The target is a putative flavodoxin from Amygdalobacter, possibly one domain of a larger protein. Flavodoxins are small electron carriers that hold a flavin cofactor.

Target sequence: MKVSVAYYSETGNTQELADMLTAALQTEGAEVYETAVSDVDSSEFLDSDLLVFATPATGTEEIDQIEMQAFIDDIASQLSGRKVFLCGTFGWGDGEYMQAWQEAMADLGCQFAHEPFTCLESPDDEAEDKLAEIAKELFRSI

Starting design, a 72-residue minibinder: NRRRRRRRRRRRSPLYRRIKEIFREEREKMKAEVDALARAAGLSEEEIAEVRHRVYIALQRLLRRVIDLLFQ

Folding the sequences together gives this model.
Amino acid sequence: MKVSVAYYSETGNTQELADMLTAALQTEGAEVYETAVSDVDSSEFLDSDLLVFATPATGTEEIDQIEMQAFIDDIASQLSGRKVFLCGTFGWGDGEYMQAWQEAMADLGCQFAHEPFTCLESPDDEAEDKLAEIAKELFRSI
Amino acid sequence: NRRRRRRRRRRRSPLYRRIKEIFREEREKMKAEVDALARAAGLSEEEIAEVRHRVYIALQRLLRRVIDLLFQ
């Protein structure tokens, strides 16, 4: 299984989450293309069985508009029918931005391989354990 | 993956956990103060959310700098 992981991170929290997920997927035997969204190669990203987008809450129901949303807009016409997993980190909200984001991605035709995952701030050992379980579940769904 | 192993080891240290706890406590205090001041100043809900987000980002960046200095 090949997985692409694009992350946006202002503070490093979401990059840590992406790193943990990548490690969990690699433990299951996946080939992973992990990149900051600012460095992404769209052709490489789309050439996968699973597309993962990782971005933090912004304090509104919108995700980052400059990098992550711009990337999604750029590839939007190629997302219909694609298997997607969404994850991210939050601060003072309760991760509620993820519902709106999932709805927006569903409107683009994405099919979700798993319920999204969010955690408070930087991921801890509990988040790492949960991501290990999610990686196993993602392999079963593809 | 030396970087990932180093981060894991750091994350599990009592000092790291204590610093994170201190910052969590201070973040909650600051959220309450920012919300109160912004409402008293008559900011809209949208403006309050922006101020809150900018304060959160600044605090997370400070936490990371403190951790980097303590675990260099």

The target's site includes loops at Glu10 to Gly12, Ala57 to Gly59, Gly91 to Trp92 and Glu121 to Asp124. Beside them lies an acidic helical surface bearing Glu16, Asp19, Asp125 and Glu128. The binder's first helix faces that surface, while its second and third reach the loops. All structures and outcomes here are computed, and none has been checked by experiment.

## Variant 1: R11L, K20G, R27S

With these three replacements, the binder scores far below the starting design, our initial parent sequence. No reliable pose emerges. In the parent, binder Arg11 forms salt bridges with target Asp125 and Glu128, Lys20 hydrogen-bonds to Ser122, and Arg27 pairs with Glu121. Removing three positive charges that face an acidic target probably costs too much.

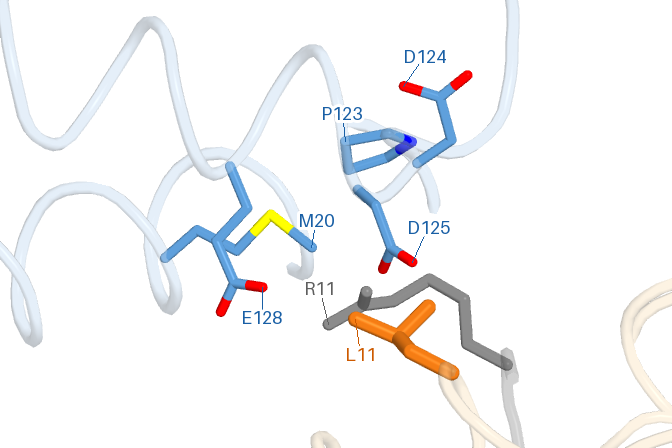
R11L near target Met20, Asp124, Asp125 and Glu128, with the old side chain gray, the new one orange and target residues blue. Each close-up shows one of several predicted models, with close polar atoms joined by dashes; the text counts only contacts that most of the models share.

## Variant 2: R8K, I57Y, R64H

This set is expected to hurt. Binder Lys8 keeps the salt bridge to target Glu128, and Tyr57 adds a hydrogen bond to the Ala57 backbone. However, His64 trades arginine's contacts with target Thr11, Gly12 and Glu16 for a hydrogen bond to Asn13, while binder Gln60 loses hold of Asn13 and Glu121. That rearrangement may outweigh the gain.

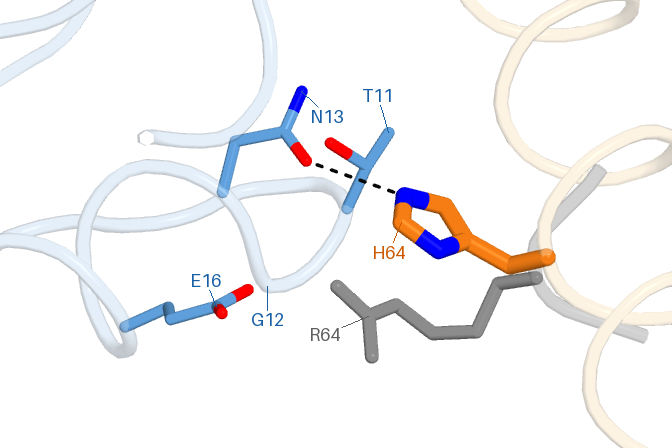
R64H beside target Thr11, Gly12, Asn13 and Glu16.

## Variant 3: R4K, K31N, R64Q

The score is essentially unchanged. Binder Lys4 only grazes target Ala23, Asn31 lets go of Trp92, and Gln64 just brushes Thr11. New hydrogen bonds, from binder Arg27 to the target's Gly91 backbone and from Tyr56 to Asn13, may compensate.

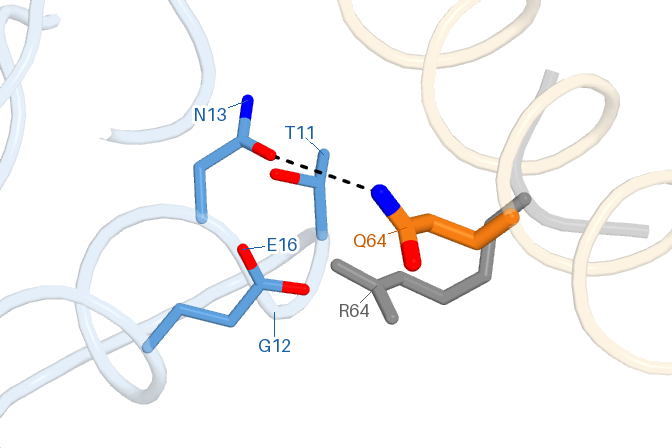
R64Q near target Thr11, Asn13 and Glu16.

## Variant 4: R11I, Y16H, Q60K

The combination is computed to be strongly unfavorable, with no dependable placement on the target. Binder Tyr16 had hardly any contact to lose. The likelier causes are Ile11, which cannot form arginine's salt bridges, and Lys60, which puts a longer, charged side chain where glutamine hydrogen-bonded to target Asn13.

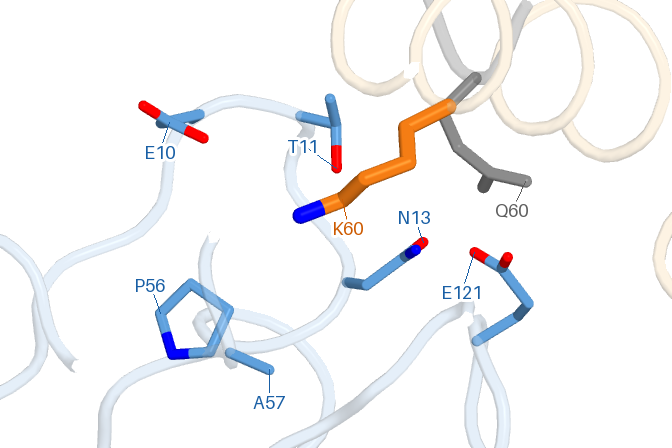
Q60K among target Thr11, Asn13 and Glu121.

## Variant 5: R8H, H53F, L59F

By the score, this variant is inferior to the parent. On the binder's third helix, Phe53 still rests against target Thr58 and Gly59 but cannot make histidine's hydrogen bond to the Thr58 backbone. His8 reduces the Glu128 salt bridge to a hydrogen bond, and Phe59 finds no lasting partner. Either polar loss could matter.

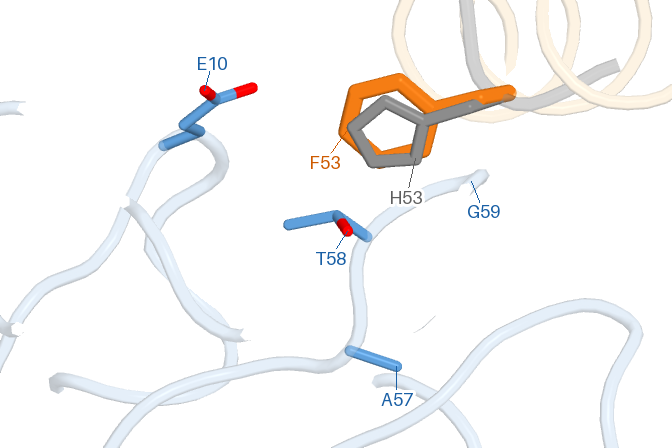
H53F against target Thr58 and Gly59.

## Variant 6: R52W, Q60L, R64K

These replacements are expected to hurt badly, and the binder's position becomes uncertain. Its Arg52 lay against target Trp92, while Gln60 and Arg64 hydrogen-bonded to Asn13 and the Thr11 backbone. Leucine cannot make such bonds and lysine offers fewer donors than arginine, so the grip on this region plausibly suffers.

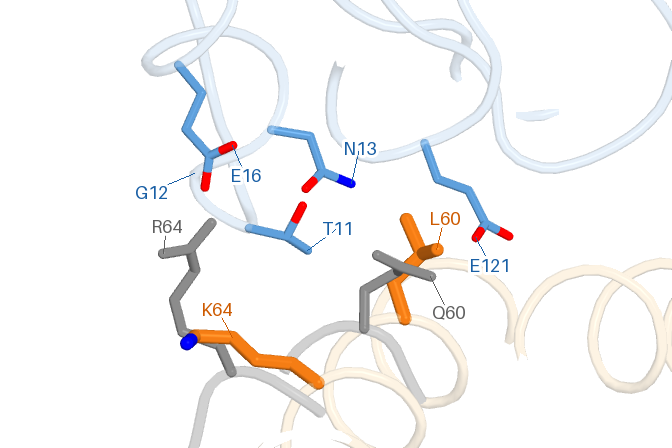
Q60L and R64K near target Thr11, Asn13, Glu16 and Glu121.

## Variant 7: R4Y, Y56F, Q60E

This trio scores far above the parent. Where binder Arg4 touched only target Ala23, Tyr4 spreads across Asp19, Met20, Ala23 and Glu128 and hydrogen-bonds to Glu128. Nearby, binder Arg3 gains contacts with Gln15 and Asp19, and Arg7 with Gln15.

Binder Phe56 preserves the packing on target Gly91, Trp92 and Glu121. Glu60 keeps the Asn13 hydrogen bond, although it sits near the like charge of Glu121. The better-seated first helix is an appealing explanation, but no replacement is tested alone. All three carry forward into the new parent sequence.

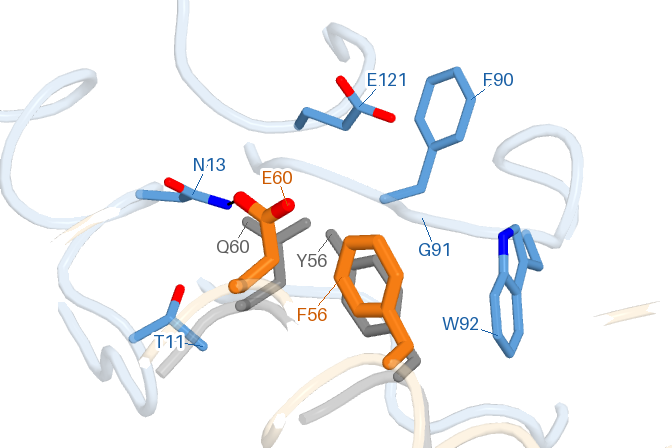
Y56F and Q60E with target Thr11, Asn13, Gly91, Trp92 and Glu121.

## Variant 8: R27K, R61L, L63K

The computed effect is neutral, so the parent stays. On the binder's second helix, Lys27 reproduces arginine's contacts with target Trp92 and Glu121. Leu61 exchanges a hydrogen bond to the Glu10 backbone for packing on Thr11, and Lys63 adds a salt bridge to Glu121. Gains and losses may cancel.

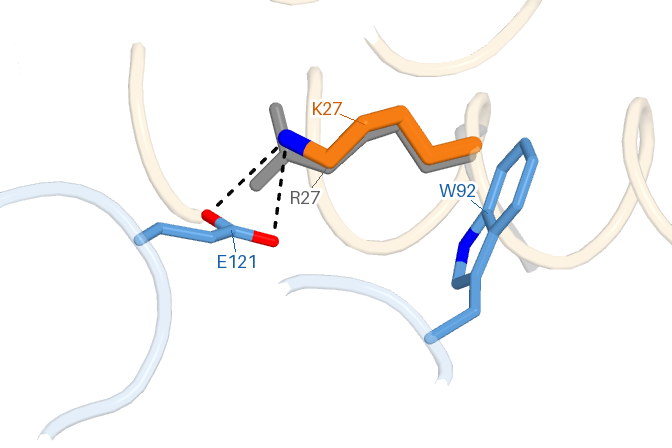
R27K beside target Trp92 and Glu121.

## Variant 9: R7I, R27Y, H53Q

The result falls far below the parent's score and lacks a trustworthy pose. Binder Arg7 and Arg27 had paired with target Asp19 and Glu121, which neither uncharged substitute can do. Gln53 remains polar but may not reproduce histidine's hydrogen bonds to Glu10 and the Thr58 backbone.

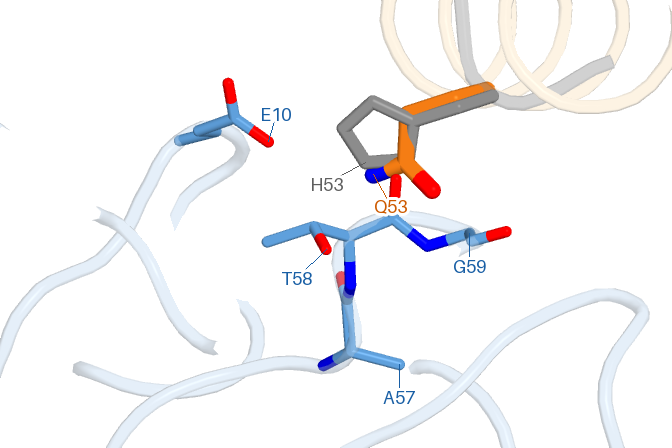
H53Q laid onto the parent's pose, near target Glu10, Thr58 and Gly59.

## Variant 10: R52W, I57L, L59M

Together these are computed to be unfavorable. Binder Trp52 touches target Trp92 as arginine did, but Leu57 keeps only Glu10 and loses Thr11, and Met59 drifts off Trp92. Binder Arg27 and Val55 also leave Trp92, while His53 moves onto it and loses its Thr58 backbone bond. The third helix seems to fit the loops less well.

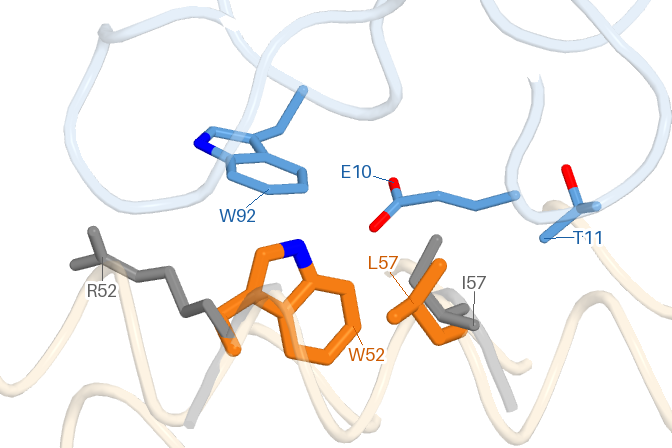
I57L and R52W with target Glu10, Thr11 and Trp92.

## Variant 11: R11F, F56M, E60V

This variant is greatly inferior by the score, with no settled pose. Each replacement removes a distinct feature of the binder: the charge facing target Asp125 and Glu128, the aromatic ring on Gly91 and Trp92, and the hydrogen bond to Asn13. Any could be responsible.

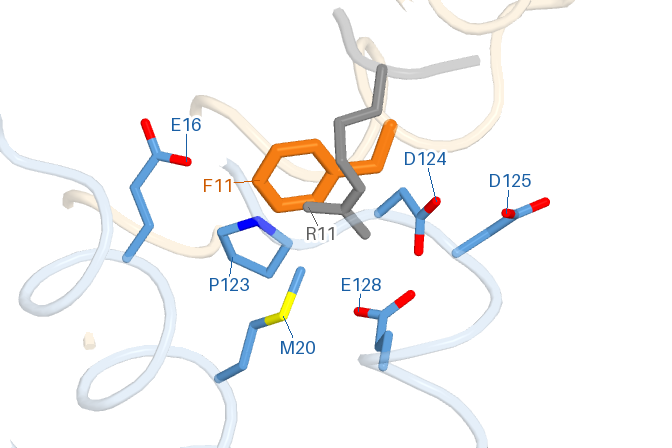
R11F near target Met20, Asp124, Asp125 and Glu128.

## Variant 12: R11Y, F56G, I57V

A large drop in score follows, and the binder again cannot be placed reliably. Its Tyr11 can donate a hydrogen bond but offers no charge to the target's acids. Gly56 removes the whole side chain covering target Trp92 and may loosen the helix. Val57, facing Glu10 and Thr11, is a milder change.

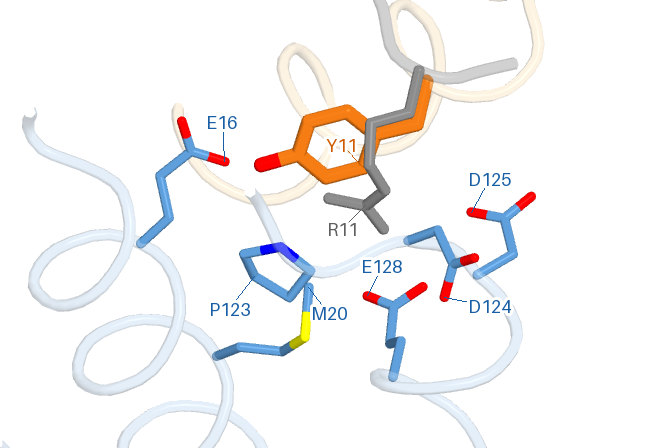
R11Y laid onto the parent's pose, near target Asp124, Asp125 and Glu128.

## Variant 13: H53R, F56Y, E60D

The three are expected to hurt substantially. Binder Arg53 forms a salt bridge with target Glu10 but abandons Thr58. The shorter Asp60 hydrogen-bonds to Thr11 instead of Asn13, while Tyr56 picks up Asn13 and leaves Glu121. Binder Arg27 and Leu59 also lose Trp92. New polar contacts apparently do not repay the disturbed fit.

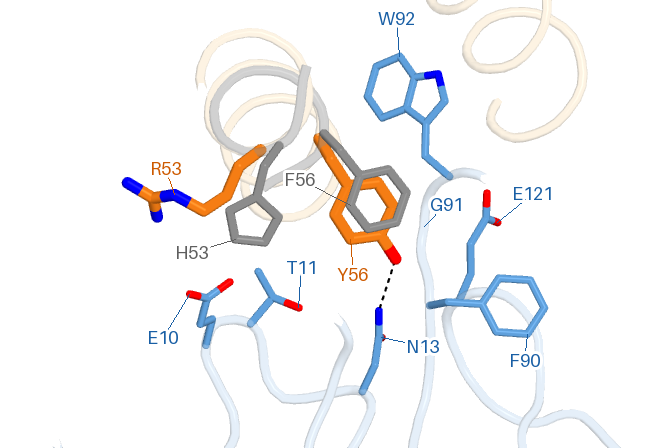
F56Y and H53R near target Glu10, Asn13, Gly91, Trp92 and Glu121.

## Variant 14: R27K, F56Y, I57V

This variant scores level with the parent, which is retained. Binder Lys27 still pairs with target Glu121, Tyr56 covers Gly91, Trp92 and Glu121, and Val57 touches Glu10 and Thr11. Since tyrosine and valine are tolerated here, the accompanying replacements are the likelier problems in variants 12 and 13.

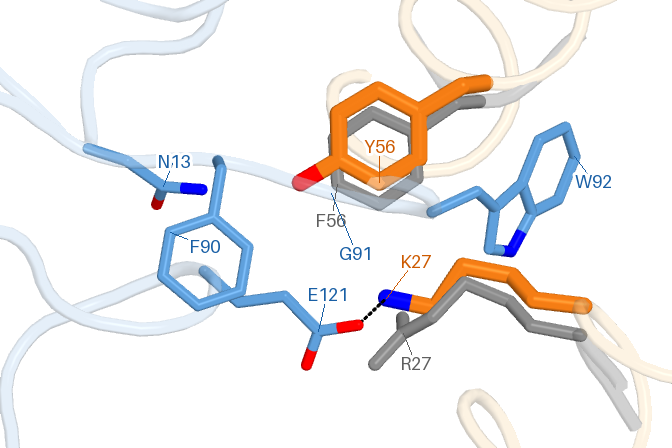
F56Y and R27K around target Gly91, Trp92 and Glu121.

## Variant 15: R7W, R11H, Y16F

The score puts this set below the parent. Binder Trp7 packs broadly on target Glu16, Met20, Asp124 and Glu128 and bonds to the Pro123 backbone, but gives up the Asp19 salt bridge. His11 hydrogen-bonds to Asp125 in place of arginine's salt bridges, Arg12 loses its own, and Phe16 sits clear of the target. Extra packing seems a poor substitute for charge pairing here.

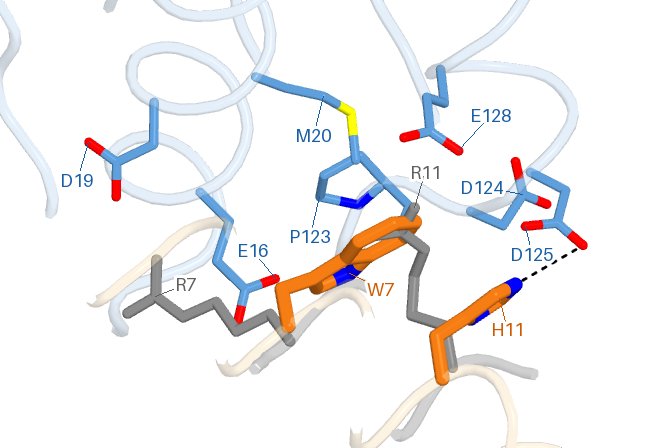
R7W and R11H facing target Glu16, Asp19, Met20, Asp125 and Glu128.

## Variant 16: N1I, R8F, R12H

These changes are computed to be highly unfavorable. Binder Ile1 and Phe8 gain packing on target Ala23 and Glu128. His12 replaces salt bridges to Asp125 and Glu128 with a hydrogen bond to Asp125, and Arg11 slips off Asp124. Reduced positive charge is a plausible cause, though the contacts do not fully explain so large a drop.

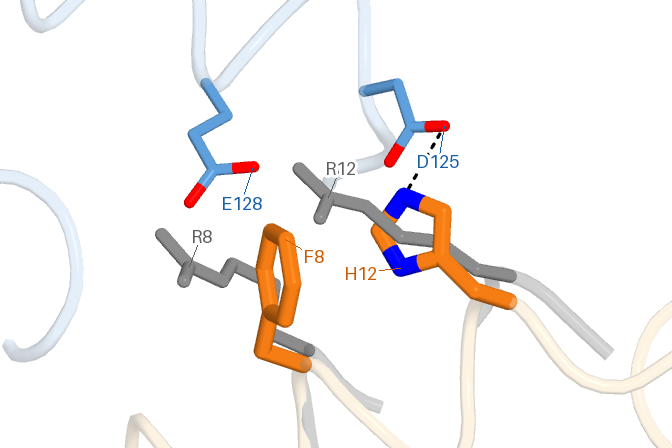
R12H and R8F beside target Asp125 and Glu128.

## Variant 17: R27K, L59V, R64N

By the score, this combination is far superior to the parent. Binder Asn64 keeps the hydrogen bonds to the target's Thr11 backbone and Asn13 with a much shorter side chain. It gives up the Glu16 salt bridge, which binder Arg11 takes over. Val59 leaves target Trp92, but binder Met30 now packs there and Lys31 bonds to its backbone. Lys27 retains arginine's contacts.

The binder may be settling more snugly, despite losing Arg12's salt bridges and His53's bond to target Glu10. R27K appeared in two neutral variants, which points toward the other replacements without separating them. All three join the parent sequence.

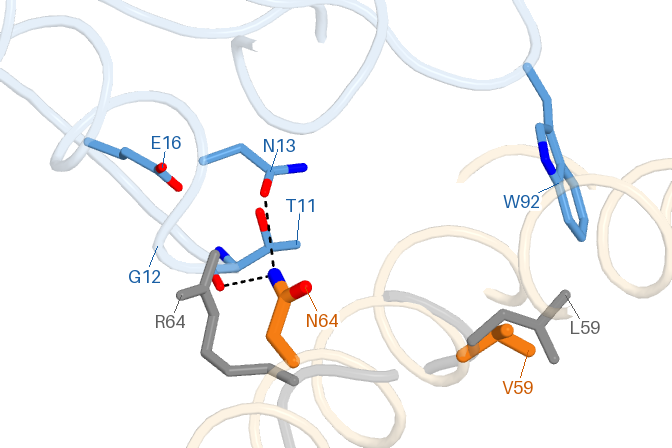
R64N and L59V with target Thr11, Asn13, Glu16 and Trp92.

## Variant 18: N1V, R24F, F56M

The variant scores far below its parent and has no convincing pose. Binder Asn1 and Arg24 had no stable target contacts, so suspicion falls on exchanging the Phe56 ring, which lay against target Gly91, Trp92 and Glu121, for flexible methionine. Indirect effects of the other two remain possible.

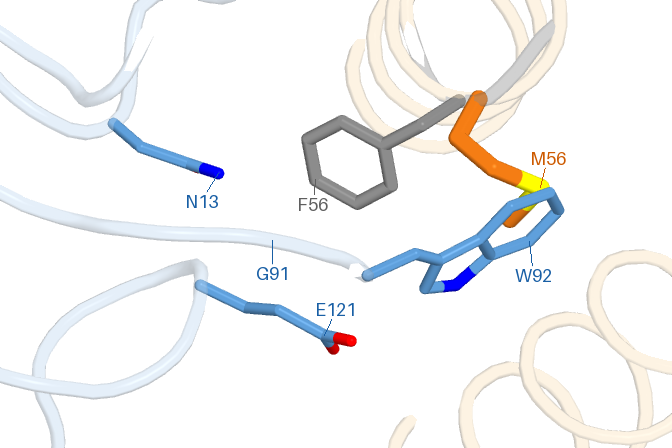
F56M laid onto the parent's pose, near target Gly91, Trp92 and Glu121.

## What this target wants

The best design overall is variant 17, carrying R4Y, R27K, Y56F, L59V, Q60E and R64N. It scores far above the start, and its interface is predicted with confidence.

Final sequence: NRRYRRRRRRRRSPLYRRIKEIFREEKEKMKAEVDALARAAGLSEEEIAEVRHRVFIAVERLLNRVIDLLFQ

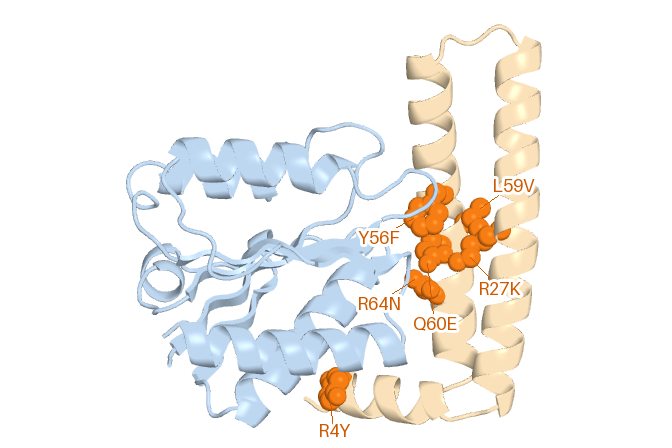
The final complex, with the target pale blue, the binder pale orange and side chains that differ from the start as orange spheres.

The predictions favor a positively charged first helix, with arginines at binder positions 3, 7, 8 and 11 facing target Glu16, Asp19, Asp125 and Glu128. Every variant replacing Arg11 scores lower, although always alongside other changes. Tyrosine at binder position 4 appears to suit the patch around target Met20 and Ala23.

Around target Trp92 and Glu121, they favor phenylalanine or tyrosine at binder position 56 and lysine or arginine at 27, supported by Met30, Lys31, Arg52 and Val55.

At the remaining loops, the favored arrangement has binder His53 bonding to the target's Thr58 backbone, and isoleucine or valine at 57 against Glu10 and Thr11. Binder Glu60 and Asn64 supply hydrogen bonds to target Asn13 and the Thr11 backbone.

The predictions argue against trading the first helix's salt bridges for hydrophobic bulk, removing the ring at binder position 56, replacing His53, or putting a hydrophobic residue at 60.